User: What surface of formate hydrogenlyase, from Enterobacteriaceae, does this nanobody cover?

Target: MTNIATSLEEKSLLIFNHLNKMDKFWNTYSMELITQITASERMYHHQIQPSEKGRLSISVFSGVNIHIIRSSMFGEVQIQFEVESEALGRIELPPACIDVHGNLDRCIPVQDKTGVFTHYLERLQVVYDTLLALSAEKA

Starting nanobody: QLQLVESGGGLVQAGGSLRLSCTASGSAWYMGWFRQGPGKEREFVASISVYSGRTTYVDSVKGRFTISRDNAKNTLYLQMNSLKSEDTAVYYCAALTWEGGRGRVHWGKGTRVTVSS

Here is the predicted structure of the unmutated complex.
């Protein structure tokens, strides 16, 4: 029968494989966003900024920052979206997840380049709408 | 659509306290307070995440103002202590809602706070 050392070796491998799989999903997701944001800088006035591992930071109109943050080490990839600027303070947008099957919010495969980018653009739209509302309030 | 109704504004002496309230007609993802002083642009004051409970304040009010929320009443509060003349402004409640992948920003009509010396 299995002794405790052999059982722990098997559990260690399962945990390691799970962590590597989820890291690959995060890397696929984040690299796709980097690629599409970089390719569309002039269209949407957004630029990738230097950031630490597990974070994407995006500057919008050189005055608003969007931070996309992987906030969990275990289980599903948990993703937090934060918007910050002097004008807006700090806004937390609805979080997202990448499940064990590689689906963003249960329905968008991380390999679906258009779906992943659209998911980001929905968050960018909140930034745009907020900035427009602040501009209109001066009237 | 989401409606936001502020109350609690008024005239108060410097050093005094005031509590603003904002009642929402429905749930919001994010709520916060902004203010617009005489001749100034609307500026951020404080916010609270309905999801995480995390609070953020502009530096000029840290330690004096406290934002809080009563989820059962859909009500946002701003406790303002140690008020100064520069806190004189119309205070606006703001909220974000999220429906079908679309975020929307909602604003209240504002409540006036005047801090006299």
């Amino acid at each position: 029968m299995t002794n405790i050392a052999t059982s722990l070796e098997e559990k260690s491998l399962l945990i390691f494989n799970h962590l590597n799989k989820m890291d690959k999903f995060w890397n696929t997701y984040s690299m796709e966003l980097i690629t599409q944001i970089t390719a569309s800088e002039r269209m949407y006035h957004h630029q990738i900024q230097p950031s630490e591992k597990g974070r994407l930071s995006i500057s919008v109109f050189s005055g608003v920052n969007i931070h996309i943050i992987r906030s969990s080490m275990f289980g599903e990839v948990q993703i937090q979206f934060e918007v910050e600027s002097e004008a807006l303070g700090r806004i937390e947008l609805p979080p997202a997840c990448i499940d064990v099957h590689g689906n963003l919010d249960r329905c968008i495969p991380v390999q679906d380049k258009t779906g992943v980018f659209t998911h980001y653009l929905e968050r960018l739209q909140v930034v745009y709408d907020t900035l427009l509302a602040l501009s209109a309030e001066k009237a | 659509q989401l409606q936001l109704v502020e109350s609690g504004g008024g005239l108060v002496q410097a050093g005094g306290s005031l509590r603003l309230s904002c009642t929402a007609s429905g749930s919001a993802w994010y709520m916060g307070w902004f203010r617009q002083g005489p001749g100034k642009e609307r500026e951020f004051v404080a916010s609270i995440s309905v999801y995480s409970g995390r609070t953020t304040y502009v530096d000029s009010v840290k330690g004096r103002f406290t934002i809080s929320r009563d989820n059962a009443k859909n009500t946002l509060y701003l406790q303002m202590n140690s008020l100064k003349s520069e806190d004189t402004a119309v205070y606006y409640c703001a909220a974000l809602t999220w429906e079908g992948g679309r975020g929307r920003v909602h604003w209240g009509k504002g409540t006036r706070v005047t801090v006299s010396s």

Expert: It covers a strand and adjoining loop, from target Leu88 to Pro95, and a helix face running from Glu122 past Leu134. The surface mixes nonpolar side chains, such as Ile91 and Pro94, with charged ones, such as Glu82, Arg90 and Glu92. Numbering is sequential along each chain and follows no antibody scheme. Every structure and outcome here is a computed view of the interface, not a lab measurement.

User: Take the start as the incumbent, the best design so far. Do the binder edits W29M and S49Y damage binding?

Expert: They do; predicted binding suffers badly. In the incumbent, Trp29 lies against target Leu93 and Pro94 and hydrogen-bonds to the backbone of target Glu92, a residue that binder Ser49 also bonds to. The variant cannot be placed reliably. Losing the ring or crowding the serine's site could be responsible.

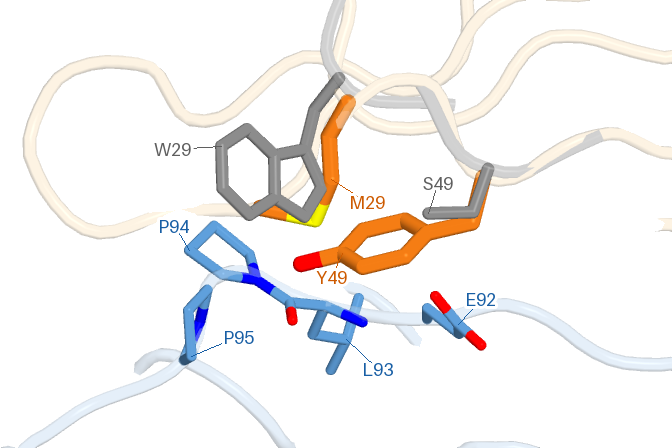
W29M and S49Y laid onto the earlier pose near target Glu92 to Pro95, with old side chains gray, new ones orange and target residues blue. Here and below, any dashes link polar atoms that lie close in one sampled model; the discussion ignores those that don't recur across predictions.

User: Is W29F with R102K a gain, a loss or neutral?

Expert: A predicted gain, making this the incumbent. Binder Phe29 gives up tryptophan's hydrogen bond but rests against target Glu92, Leu93 and Pro94, and binder Tyr51 gains contact with that glutamate. Binder Arg102 only grazes target Gln125, and its replacement has no lasting contact. The smaller ring may fit better, though neither edit is tested alone.

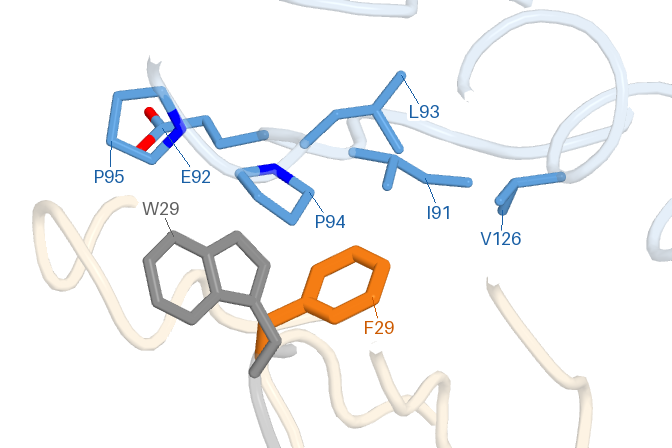
W29F beside target Glu92, Leu93 and Pro94.

User: Will F29L and R54G let the binder engage more strongly?

Expert: No, far less strongly in the prediction, with no dependable pose. Leucine removes the ring lying on target Leu93 and Pro94. Glycine removes binder Arg54's salt bridge to target Glu82 and its packing against Arg90, and may loosen the loop. Either edit could be costly.

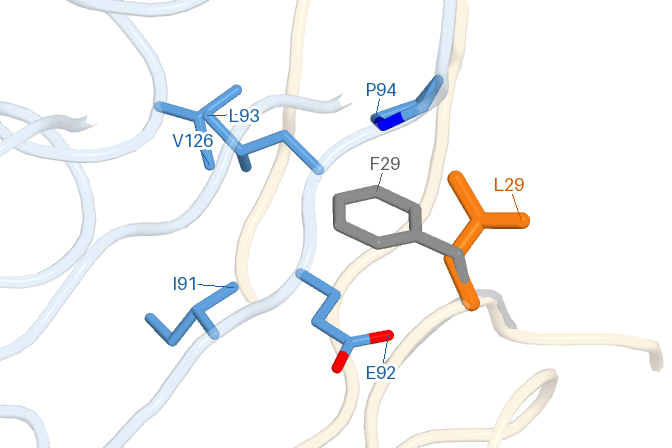
F29L laid onto the earlier pose near target Glu92, Leu93 and Pro94.

User: Assess whether Y30F, S49G and R54K damage binding.

Expert: They don't; modelled binding is about the same, and the incumbent stays. Binder Phe30 meets target Ile91 as tyrosine does. Binder Gly49 and Lys54 merely brush target Glu92, giving up a hydrogen bond to it and the salt bridge to Glu82. New backbone hydrogen bonds from binder Tyr51 and Ser52 to target Glu92 may compensate.

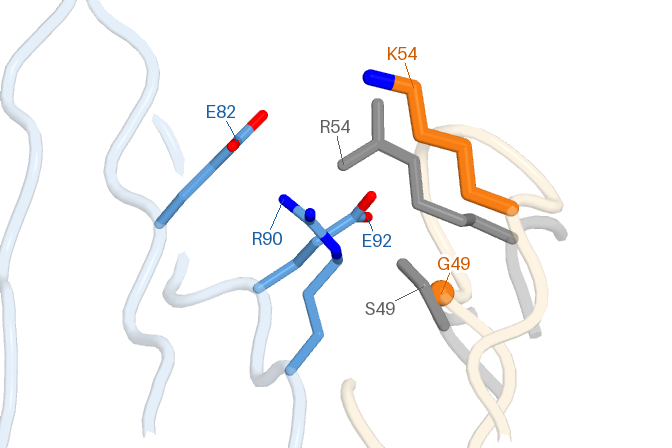
R54K and S49G with target Glu82, Arg90 and Glu92.

User: Label the Y51F, R104S variant as gain, loss or neutral.

Expert: Gain, by prediction, and both edits pass into the incumbent. Binder Phe51 covers target Glu92 through Pro95 just as tyrosine does, while binder position 104 has no stable contact before or after. Dropping a hydroxyl might suit this largely nonpolar stretch, but the contacts don't explain the improvement.

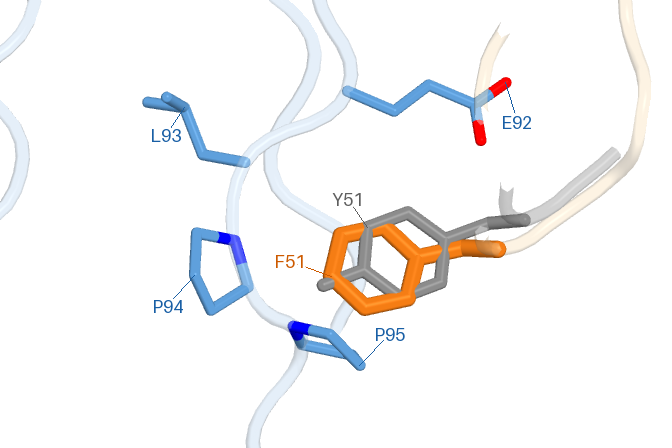
Y51F beside target Glu92, Leu93, Pro94 and Pro95.

User: Will F29Y and R54T strengthen binding?

Expert: No, it is predicted to be much weaker. Binder Tyr29 keeps phenylalanine's contacts with target Leu93 and Pro94. The short Thr54, however, hardly reaches the target, losing arginine's salt bridges to Glu82 and Glu92, and binder Phe51 slips off target Glu92 and Leu93. That loop probably holds less well, although the added hydroxyl at 29 may also matter.

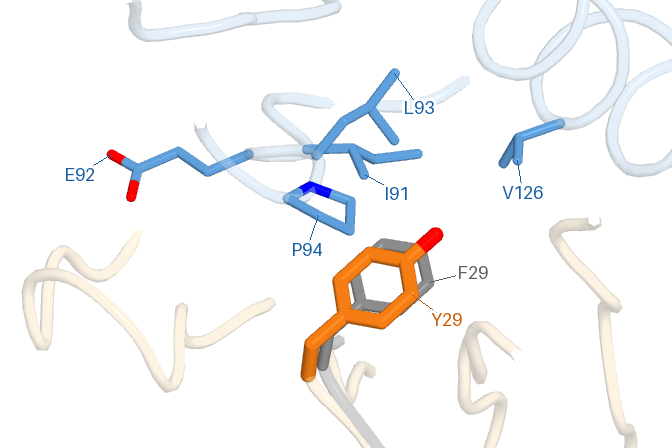
F29Y near target Ile91, Leu93 and Pro94.

User: Do F29Q and Y30F harm binding?

Expert: They do; computed binding falls sharply. Binder Gln29 trades packing on target Leu93 and Pro94 for a hydrogen bond to the Glu92 backbone. Binder positions 30 and 96 leave target Ile91, and binder Val105 leaves the helix. Fresh contacts from binder Met31 and Arg42 apparently cannot make up for so much lost packing.

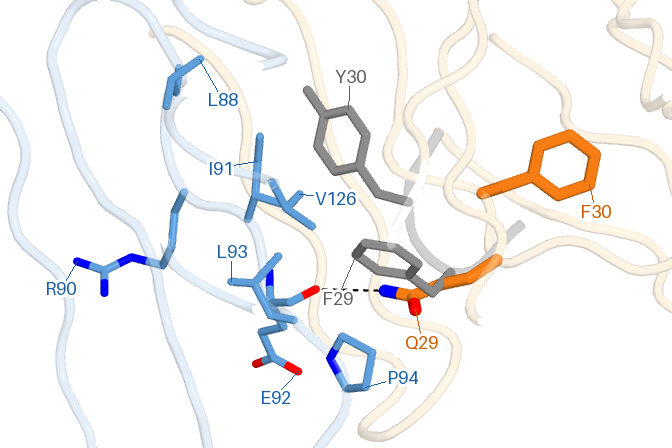
F29Q and Y30F with target Ile91, Glu92, Leu93 and Pro94.

User: How would you label F29R with F51H?

Expert: A large predicted loss, with no trustworthy placement. The incumbent's two phenylalanines share target Leu93 and Pro94. A charged arginine and a more polar histidine are plausibly poor partners for those hydrocarbon side chains.

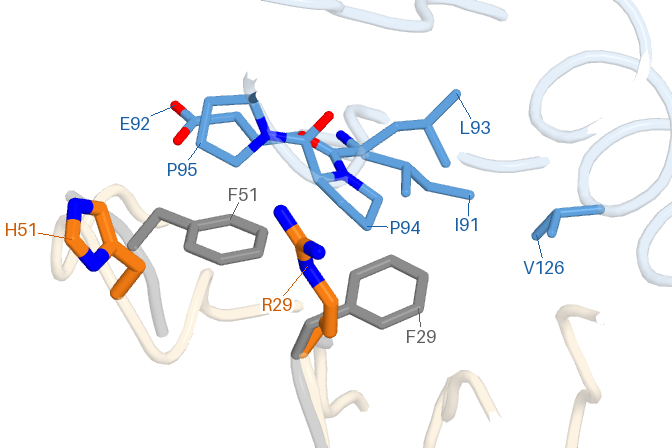
F29R and F51H laid onto the earlier pose near target Leu93, Pro94 and Pro95.

User: Will F29W, F51Y and V105A give a stronger hold?

Expert: No, a far weaker one is expected, and the pose is uncertain. The first two edits restore the starting rings, which can sit around target Pro94 and Pro95 in that design. Suspicion therefore falls on shortening binder Val105, which rests on target Asp129 and Thr130, but no variant isolates it.

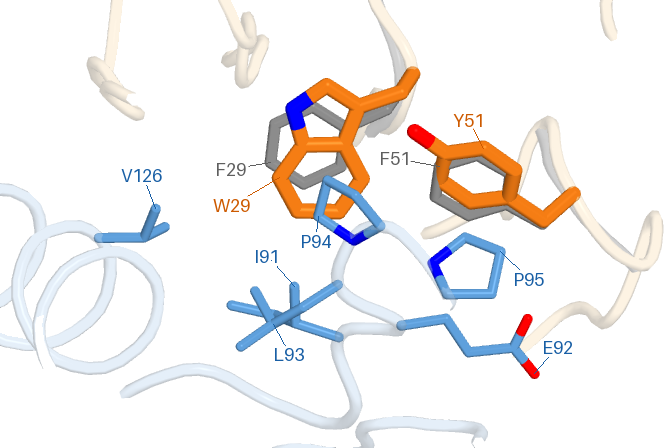
F51Y and F29W near target Leu93, Pro94 and Pro95.

User: Assess whether Y30F and S49E damage binding.

Expert: They do; predicted binding suffers greatly, and no clear pose emerges. In the incumbent, Tyr30 touches target Ile91 and Ser49 hydrogen-bonds to target Glu92. Since Y30F also appears in the neutral variant, the likelier cause is placing a larger, negative side chain beside the target's glutamate.

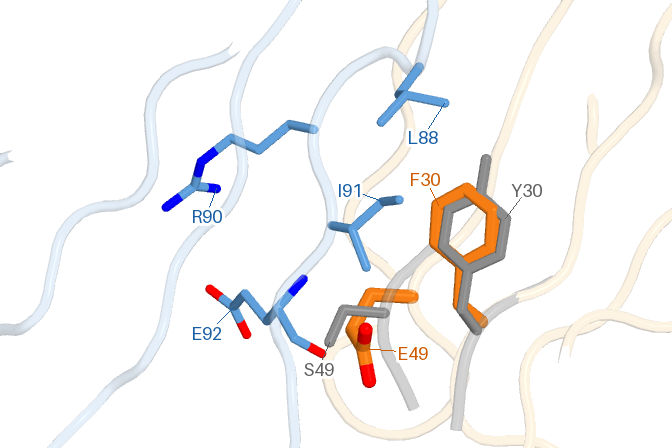
Y30F and S49E with target Leu88, Arg90, Ile91 and Glu92.

User: Gain, loss or neutral for F29L with F51A?

Expert: Loss, and a large one as modelled. Where two rings cover the target around Leu93 and Pro94, binder Leu29 only skims the surface and Ala51 makes no consistent contact. Binder Ser47 also loses its bond to the target Arg90 backbone, and binder Leu96 leaves target Ile91. The smaller side chains seem unable to fill the space.

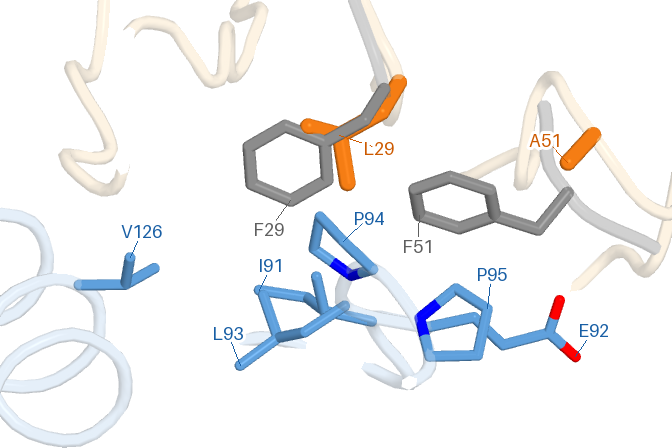
F29L and F51A beside target Glu92 to Pro95.

User: Will F51R, S52R and R54Y let the binder engage more strongly?

Expert: Yes, more strongly in the prediction, and this becomes the incumbent. Binder Arg51 exchanges the ring's packing for a hydrogen bond to target Gln80 and a salt bridge to Glu92. Binder Arg52 forms salt bridges with target Glu82 and Glu92, where serine offers just a hydrogen bond. Binder Tyr54 surrenders arginine's salt bridges but lies against target Arg90 and Glu92 without pairing like charges.

Elsewhere, binder Tyr30 and Phe34 pick up target Leu88, while a few contacts go, including binder Trp98's with target Val126. Positive charge seems better placed in this arrangement, though the credit belongs to the three edits together.

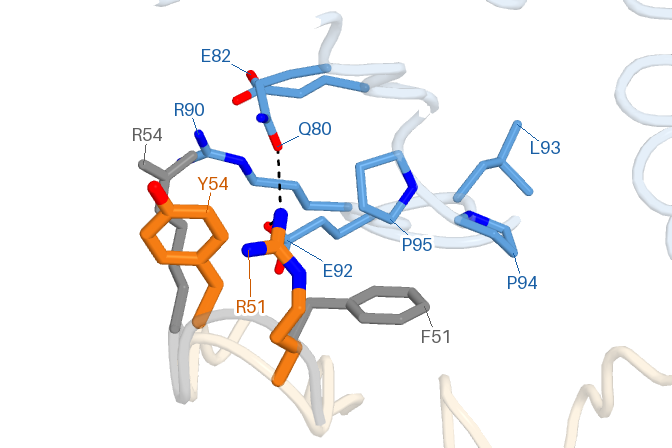
F51R and R54Y with target Gln80, Glu82, Arg90 and Glu92.

User: Do S49M and R51T damage binding?

Expert: They do; expected binding drops steeply, leaving no reliable pose. Threonine lacks the charge and reach that link binder Arg51 to target Gln80 and Glu92. Methionine may also crowd the spot where binder Ser49 meets that glutamate.

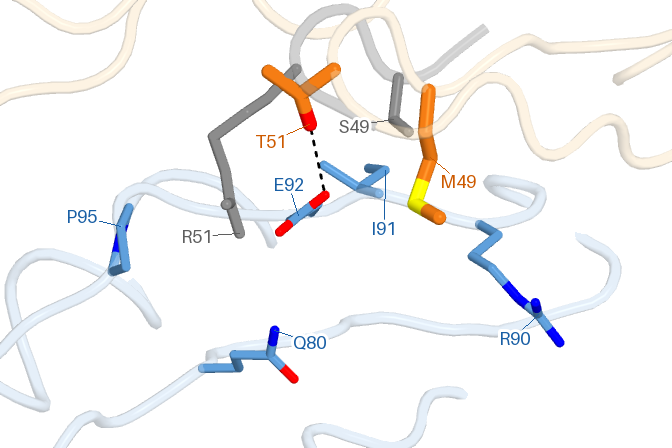
S49M and R51T near target Gln80 and Glu92.

User: What label fits Y30R with R51K?

Expert: A heavy predicted loss, and the binder's position is unresolved. Binder Tyr30 covers target Ile91 and bonds to the Leu88 backbone, a setting that may suit a charge poorly. Lysine at 51 stays positive but may not reproduce arginine's links to target Gln80 and Glu92. The two effects cannot be separated.

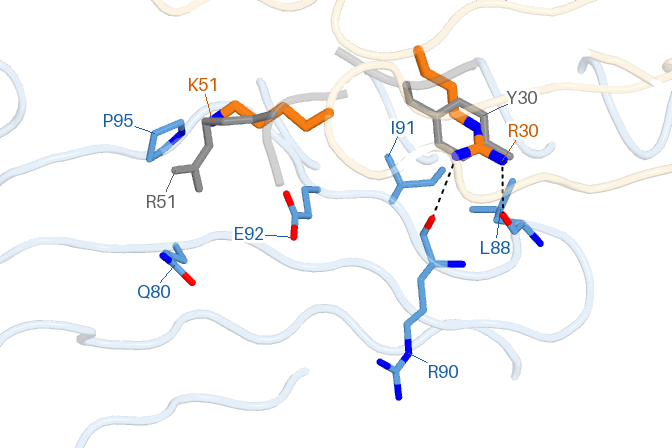
Y30R and R51K with target Gln80, Leu88, Ile91 and Glu92.

User: Will F29Y and G103H tighten binding?

Expert: No, computed binding is far weaker, without a convincing pose. Binder Phe29 sits among target Ile91, Leu93 and Pro94, where a hydroxyl may lack a partner. Binder Gly103 grazes target Val126 and Asp129, so histidine might collide with the helix.

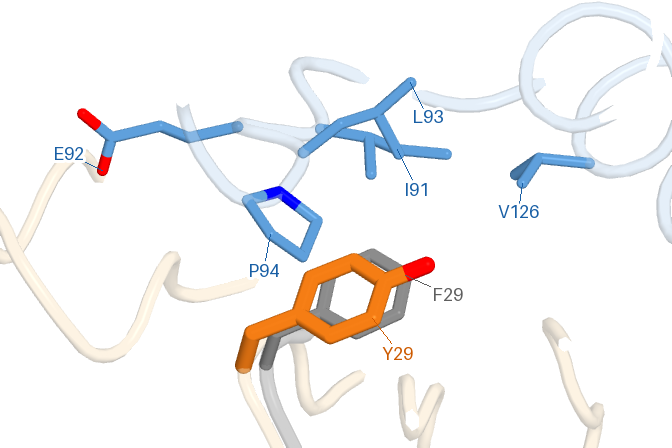
F29Y among target Ile91, Leu93, Pro94 and Val126.

User: Assess whether Y54F and G103A damage binding.

Expert: They do; predicted binding suffers severely. Binder Phe54 keeps tyrosine's contact with target Arg90 but loses Glu92. Binder Ala103 presses on target Val126, which glycine only brushes, yet binder Phe34, Arg42 and Val105 lose target Leu88, Leu134 and Asp129, respectively. The hydroxyl may matter, or the added methyl may nudge the binder out of place.

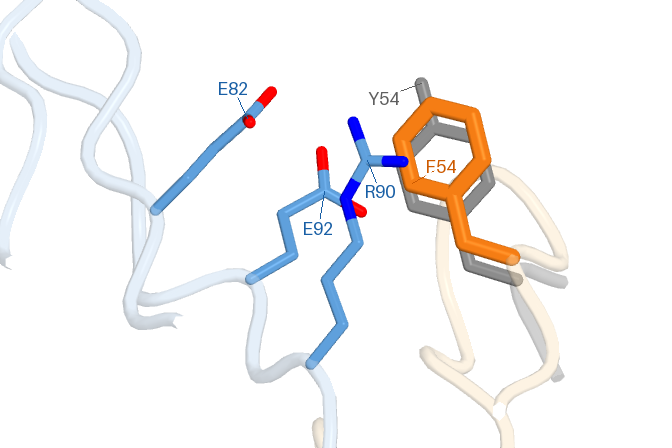
Y54F beside target Glu82, Arg90 and Glu92.

User: Which design is best overall?

Expert: The incumbent formed by F51R, S52R and R54Y, whose predicted binding is far better than the start's. Relative to the start, it carries W29F, Y51R, S52R, R54Y, R102K and R104S.

Final nanobody: QLQLVESGGGLVQAGGSLRLSCTASGSAFYMGWFRQGPGKEREFVASISVRRGYTTYVDSVKGRFTISRDNAKNTLYLQMNSLKSEDTAVYYCAALTWEGGKGSVHWGKGTRVTVSS

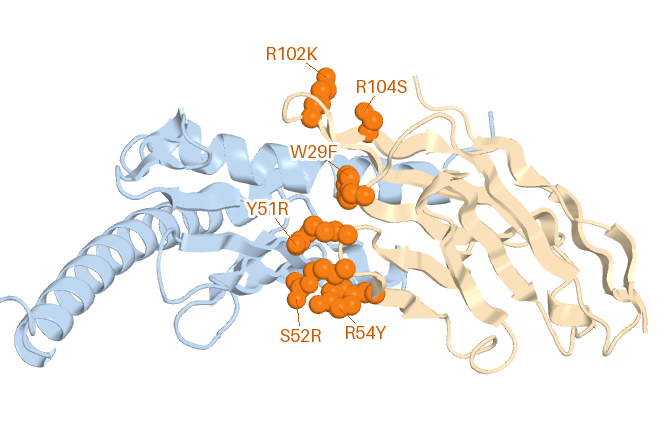
The whole final complex, with the target pale blue, the binder pale orange and side chains that differ from the start as orange spheres.

User: What does this target want from a binder?

Expert: The predictions favor aromatic cover for target Ile91, Leu93 and Pro94, with phenylalanine at binder position 29 and tyrosine at 30. Around target Gln80, Glu82 and Glu92, they favor long positive side chains, binder Arg51 and Arg52, combined with an uncharged Tyr54 against target Arg90 and a small residue at binder position 49. Nonpolar packing completes the interface: binder Phe34 and Phe44 meet target Leu88, while binder Leu96, Trp98, Val105 and Trp107 line the helix.

They disfavor variants with polar or nonaromatic residues at binder position 29, bulk or negative charge at 49, short side chains at 51 or 54, phenylalanine at 54, a larger residue at 103 or a smaller one at 105. Every variant combines edits, so these preferences are inferences, best supported in the combinations described.